Biochemist: The target is a PRC-barrel domain-containing protein from Gemmataceae.

Target sequence: MTSTILRAGALTALLFGTSVASAQPPAPSAAHDHNHYRAKQVIGTKILIAGDTTVGTVDDLVFDDAGNLEYLIVENGGKLFTVPFEAAKFNVEKKMAVLSLTAEQYKVIPTYTATTYPSFYTPTYRTETYKYYGVTPRELRRPGPPVIVRP

Starting binder sequence: MTLEEVLKDYSERQRRMIRKVYSQLDDDNKERALPGFKYYKENGLKIRDYLDFMYDQGLMDSIVLNQ

Structure prediction before any mutation:
């Protein structure tokens, strides 16, 4: 079957965008650095939940043995809790990140201190932590969003 | 609220396990855990998952969950 699907894309998308060529003579190689982060840019990031409620700041980072940033350690009031990096949506320029954690989940999240760090290396730790945030572990994630099938 | 108030809806086996875990928590986590036990029950979540999560966060010795 020929896909004579709706071609309605031209309907209302008439943009007046004479896009200004980016003629700005920039020195900013940094303007396109959003795919790379220095640890200092991540540490101290303000962590929020829905409704712009601040729940702490990034205190430390945990990497896996492949060098991936796996967890953020968030501090609030001298207590620490773990956030999978993938559960936070970063805005590095504003030095903030938003969790998809609900206020109810945050209210009851177990906390630890700098003298009682958990055993981050165990598979059970990763499974339970990712489960709490509703995040799929990397080994189970499929790459990319749902594909539009174009045979 | 009190521990006994939140335990009313749990089975006796679950109550024993919850009491053992709760007794190991520091004061801050005790305050968090009470609404947490309620939240897990009210939302049909498995209480064992919450207790295991607490253990994995280093809040208690493995002896408490050695069952």
């Amino acid at each position: 079957m020929t896909s004579t699907i709706l071609r309605a894309g031209a309907l209302t998308a008439l943009l007046f965008g004479t896009s200004v060529a980016s003629a700005q003579p920039p020195a900013p190689s940094a303007a396109h650095d959003h795919n790379h982060y220095r640890a200092k840019q991540v540490i101290g990031t303000k962590i929020l939940i829905a409704g712009d409620t601040t729940v702490g700041t990034v205190d430390d980072l945990v990497f896996d043995d492949a060098g991936n940033l796996e967890y953020l350690i968030v501090e609030n009031g001298g207590k620490l809790f773990t956030v999978p990096f993938e559960a936070a949506k970063f805005n590095v320029e504003k030095k903030m990140a938003v969790l998809s954690l609900t206020a109810e989940q945050y209210k009851v999240i177990p906390t630890y201190t700098a003298t009682t760090y958990p055993s981050f290396y165990t598979p059970t730790y990763r499974t339970e932590t990712y489960k709490y945030y509703g995040v799929t572990p990397r080994e189970l994630r499929r790459p990319g969003p749902p594909v539009i099938v174009r045979p | 609220m009190t521990l006994e108030e939140v335990l009313k809806d749990y089975s006796e086996r679950q109550r024993r396990m919850i009491r053992k875990v709760y007794s190991q928590l520091d004061d801050d986590n005790k305050e968090r855990a009470l609404p947490g036990f309620k939240y897990y029950k009210e939302n049909g979540l498995k209480i064992r998952d919450y207790l295991d999560f607490m253990y994995d966060q280093g809040l208690m010795d493995s002896i408490v969950l050695n069952q």

Structural biologist: All structures and binding effects here are computed predictions, with no experimental test behind them.

Biochemist: What does D28Y, in the binder's third helix, do?

Structural biologist: It is predicted to be very damaging. Binder D28 rests against target K79 and hydrogen bonds to target T111. With tyrosine there, no reliable binding arrangement emerges, perhaps because the ring cannot fit where the short aspartate makes its bond.

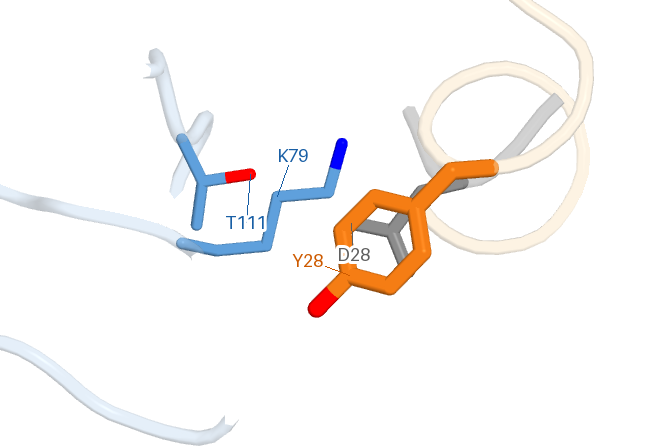
D28Y overlaid on the earlier pose, with the old side chain gray, the new one orange, and target K79 and T111 blue. Dashes in these pictures mark polar contacts in a single prediction; the text counts only contacts that most of the models share.

Biochemist: What about P35F in helix 3 together with D56F in helix 4?

Structural biologist: Predicted binding is essentially unchanged, so the starting design remains the incumbent. Binder position 35 trades contact with target V108 for K107. Binder F56 keeps the aspartate's contacts with target T124 and Y125 and adds E128. The edits could each be neutral, or could cancel out.

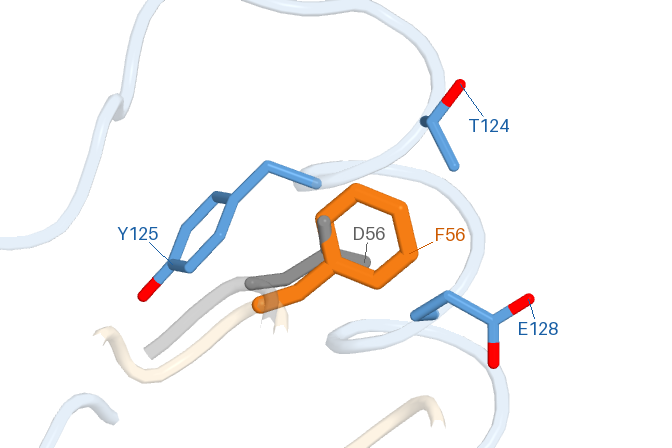
D56F beside target T124, Y125 and E128.

Biochemist: How does F53Y in helix 4 fare?

Structural biologist: Predicted affinity decreases sharply. Binder F53 nestles among target P110, E128, T129 and Y132, whereas the tyrosine candidate cannot be placed with confidence. This snug site may have neither room nor a partner for the added hydroxyl.

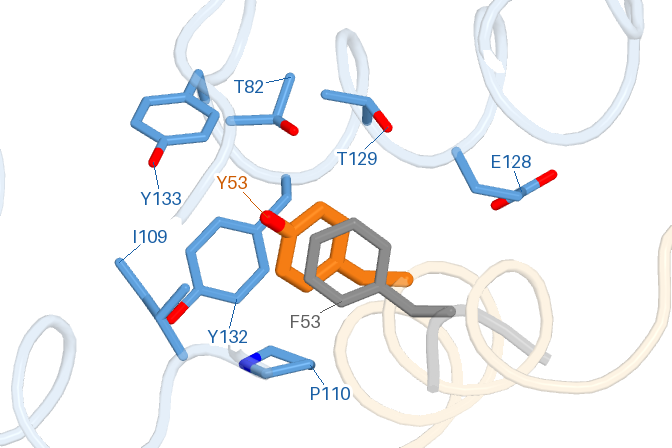
F53Y among target P110, E128, T129, Y132 and their neighbors.

Biochemist: And D49S with Y50K, in the same helix?

Structural biologist: The pair is predicted to diminish binding greatly. Binder D49 forms a salt bridge with target K131, while binder Y50 hydrogen bonds to the target's V108 backbone and leans on P110. The candidate yields no dependable complex, and the two effects cannot be separated.

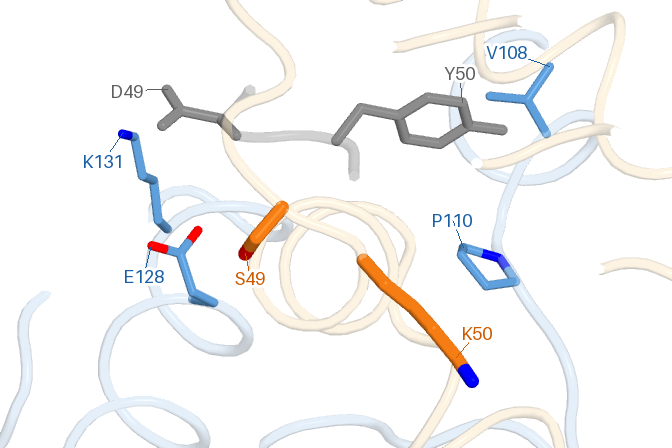
D49S and Y50K overlaid on the earlier pose, with target V108, P110, E128 and K131.

Biochemist: What happens with D56A?

Structural biologist: Predicted affinity increases greatly, and this candidate becomes the incumbent. Alanine keeps the contact with target Y125 and exchanges T124 for E128. Binder D49 no longer sits close to that like-charged glutamate, binder Y50 shifts its packing from target P110 to V108, and binder M54 leaves P110. Less charge repulsion is a plausible reason. D56F also removed the acid without a gain, so its bulk or the accompanying P35F may have offset the benefit.

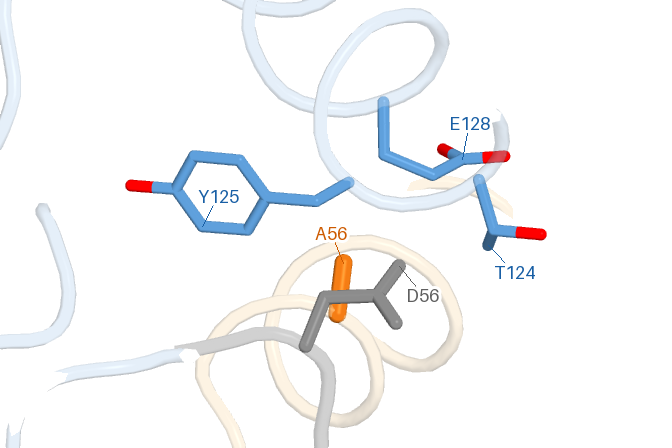
D56A beside target T124, Y125 and E128.

Biochemist: What does N43K in helix 3 do?

Structural biologist: It is predicted to be tolerated, but brings no clear gain and is not kept. Neither side chain makes a lasting contact with the target, which probably explains the indifference.

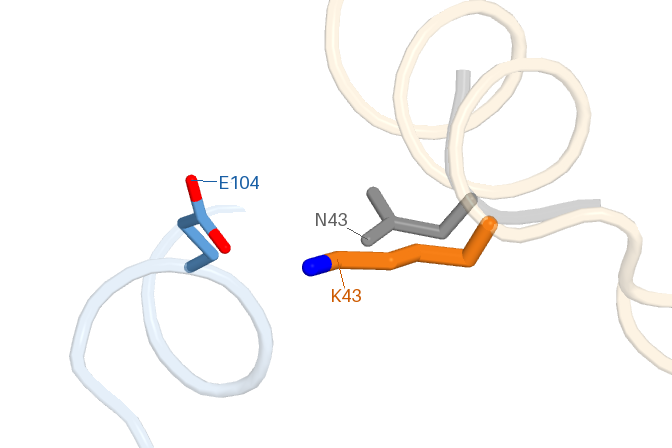
N43K with target E104.

Biochemist: How about F53K?

Structural biologist: Predicted binding is severely reduced. In the incumbent, F53 touches target I109, P110, E128, T129 and Y132, and lysine leaves no convincing bound structure. A flexible, charged chain presumably cannot replace a flat, nonpolar ring, even with a glutamate nearby.

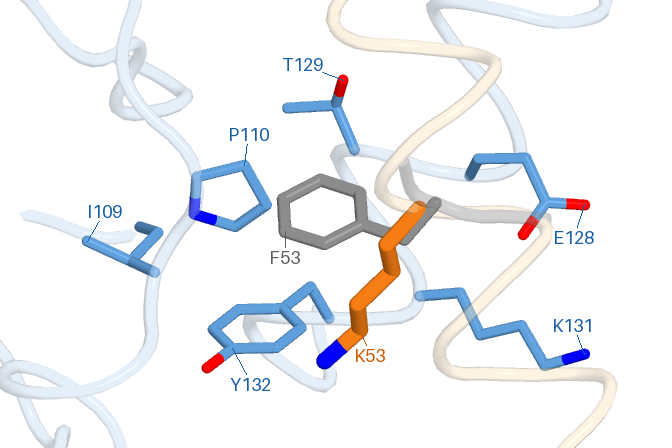
F53K overlaid on the earlier pose, with target I109, P110, E128, T129, K131 and Y132.

Biochemist: And N29T in helix 3?

Structural biologist: That is predicted to be highly damaging. Binder N29 hydrogen bonds to the backbone of target T111, and with threonine the binder's placement becomes uncertain. The shorter, branched side chain may fail to reach that backbone.

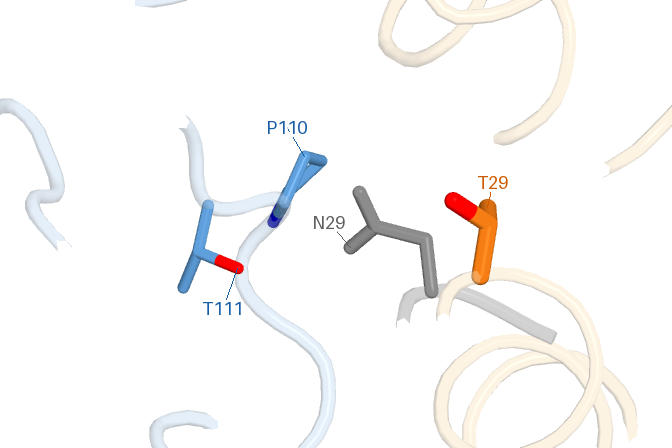
N29T near target P110 and T111.

Biochemist: What if N29I is combined with Q57V in helix 4?

Structural biologist: Predicted affinity decreases steeply, and no trustworthy pose remains. Isoleucine's side chain cannot make the hydrogen bond to target T111, and valine replaces a glutamine lying against target P110 and Y125. Given N29T, losing the asparagine might be enough, but Q57V's share is unknown.

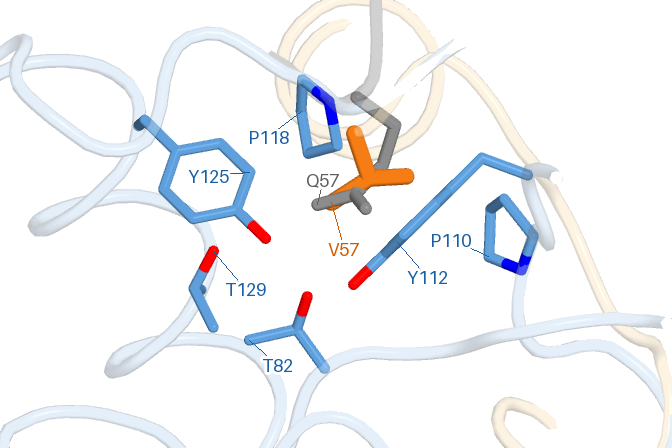
Q57V overlaid on the earlier pose, with target residues including P110, Y112 and Y125.

Biochemist: What comes of D49G?

Structural biologist: Predicted binding is about unchanged, and the incumbent stays. Glycine gives up the salt bridge to target K131 and only grazes E128. Elsewhere, binder Y50 returns to target P110, and binder Q57 gains a hydrogen bond to that proline's backbone and a contact with target Y112. The salt bridge seems dispensable, or these shifts compensate.

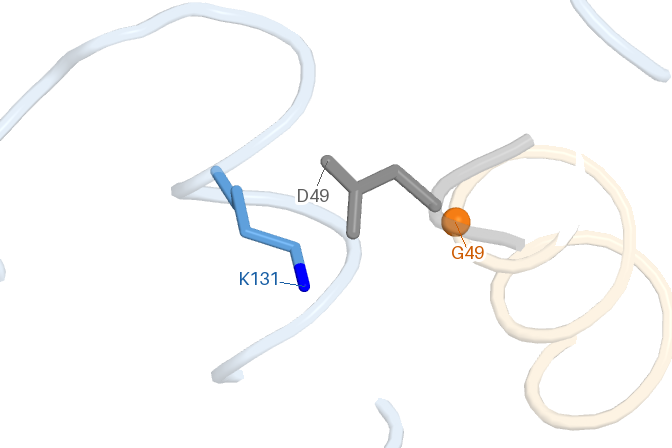
D49G with target K131.

Biochemist: How does R32H in helix 3 compare?

Structural biologist: It is predicted to diminish binding. Binder R32 both lies against target T111 and hydrogen bonds to it. Histidine still touches T111 and adds target V108, but lacks the bond. That loss may outweigh a new hydrogen bond between binder Y39 and target Q105.

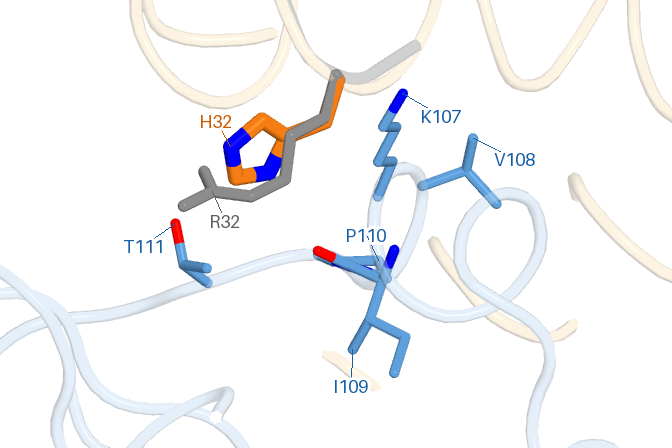
R32H near target K107 through T111, with the old binder overlaid on the new pose.

Biochemist: What about D28E?

Structural biologist: Predicted affinity decreases. Glutamate stays against target K79 and forms a salt bridge with it, but loses the hydrogen bond to target T111. The aspartate's exact reach appears to matter more than the added charge pairing.

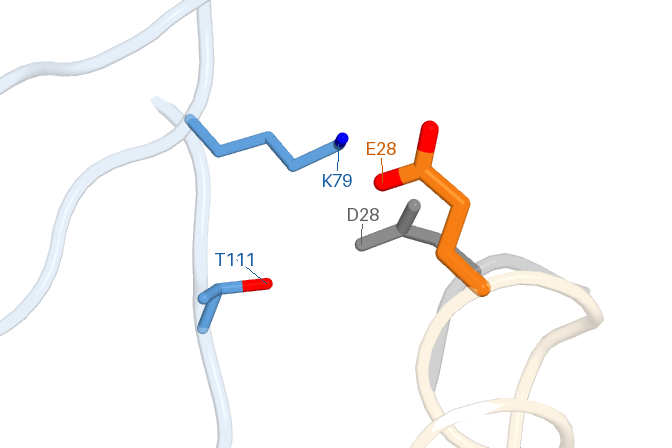
D28E beside target K79 and T111.

Biochemist: And R32N?

Structural biologist: Predicted binding is greatly reduced. Where arginine held target T111, asparagine merely brushes it and K107 through I109. Binder D28 also loses its bond to T111. Binder Y39 and Q57 gain hydrogen bonds elsewhere, but these apparently cannot make up for a looser hold on the target loop.

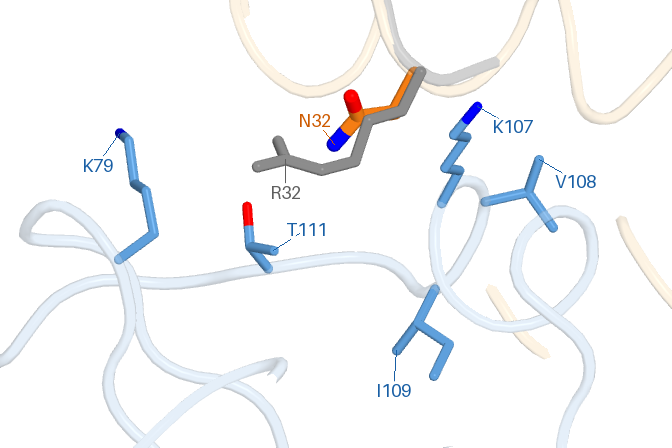
R32N with target K79, K107, V108, I109 and T111.

Biochemist: What does D49P do?

Structural biologist: It is predicted to be strongly damaging. Proline touches target E128 in place of the salt bridge to K131, and binder D28 loses contact with target K79. Since glycine shed the same bridge at no clear cost, proline's rigid backbone disturbing helix 4 is the likelier cause.

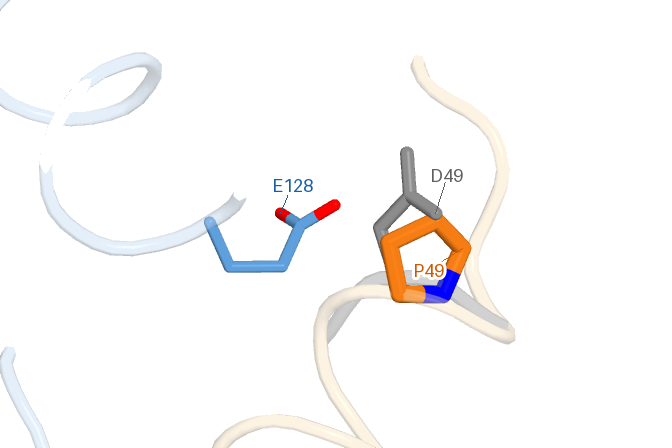
D49P near target E128, with the old binder overlaid on the new pose.

Biochemist: How about Q57N with L59N, in the loop after helix 4?

Structural biologist: Together they are predicted to boost binding greatly, and both join D56A in the incumbent. Binder Q57 and L59 both lay against target P110. Now N57 hydrogen bonds to target Y125 while still resting on it, and N59 bonds to the target's T111 backbone. Binder N29 gains a bond to T111 too, and binder Y50 and M54 settle back onto P110. Better pairing of polar groups may explain the gain, though neither edit can be credited alone.

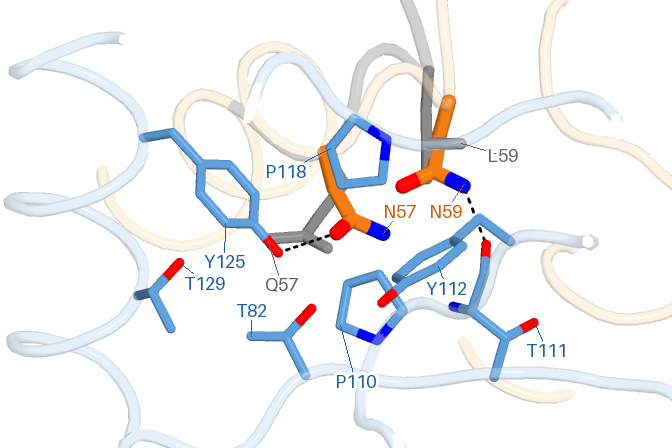
Q57N and L59N with target P110, T111, Y125 and surrounding residues.

Biochemist: What happens with R32E?

Structural biologist: Predicted affinity decreases drastically. The incumbent's R32 lies along target T111, and the glutamate candidate has no well-defined bound position. It may lack arginine's reach, and its negative charge could repel binder D28, one helical turn away.

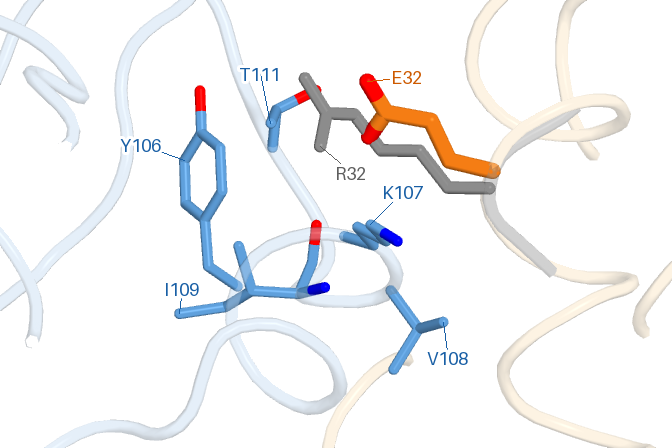
R32E overlaid on the earlier pose, with target Y106 through I109 and T111.

Biochemist: And D28L with Y40E, both in helix 3?

Structural biologist: Predicted binding is much reduced, with no credible complex. Leucine cannot reproduce the aspartate's hydrogen bond to target T111 or complement target K79. Binder Y40 only skims target Y132, so D28L is the more obvious suspect, although Y40E may contribute.

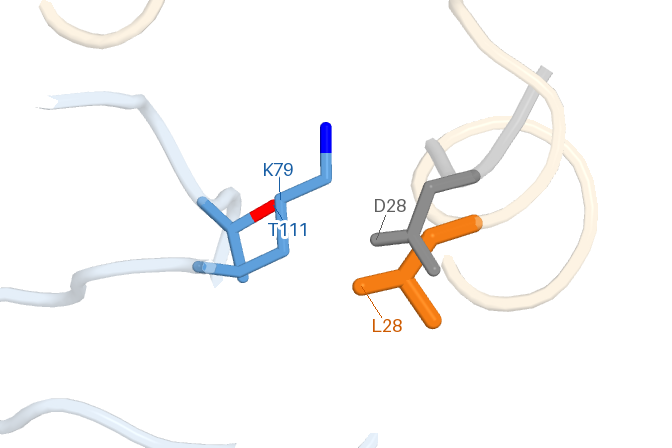
D28L beside target K79 and T111.

Biochemist: Which design comes out best overall?

Structural biologist: The one carrying D56A, Q57N and L59N. Its predicted binding is greatly improved over the start, and its interface is modelled with confidence.

Final binder sequence: MTLEEVLKDYSERQRRMIRKVYSQLDDDNKERALPGFKYYKENGLKIRDYLDFMYANGNMDSIVLNQ

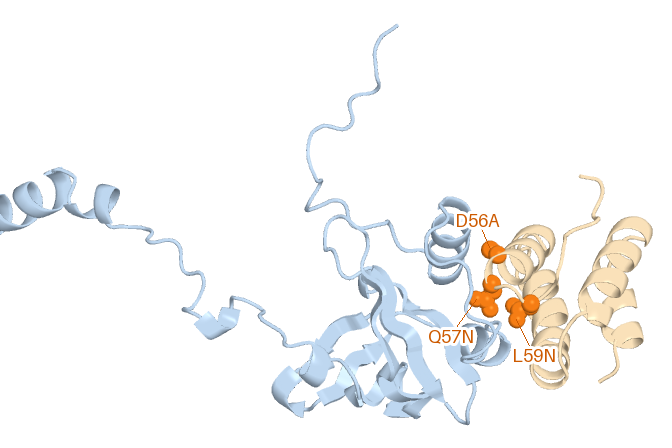
The whole final complex, with the target pale blue, the binder pale orange, and the side chains from D56A, Q57N and L59N as orange spheres.

Biochemist: So what does this target want from a binder?

Structural biologist: The predictions favor precisely placed polar groups around target T111: a short aspartate at binder position 28, asparagine at 29 and a long arginine at 32. They also favor nonpolar packing around target P110, centered on binder F53, which reaches across to target T129 and Y132. Binder Y50 and M54 join that packing, though neither is edited alone.

Facing target Y125 and E128, small, uncharged alanine is preferred at binder position 56. Asparagines at 57 and 59 are favored as a pair, bonding to target Y125 and the T111 backbone. There is some freedom at binder positions 43 and 49, which accept lysine and glycine respectively.

The predictions argue against a hydroxyl or positive charge at binder position 53, an acid at 56, proline at 49, and giving up hydrogen bonds to target T111, even in exchange for a salt bridge.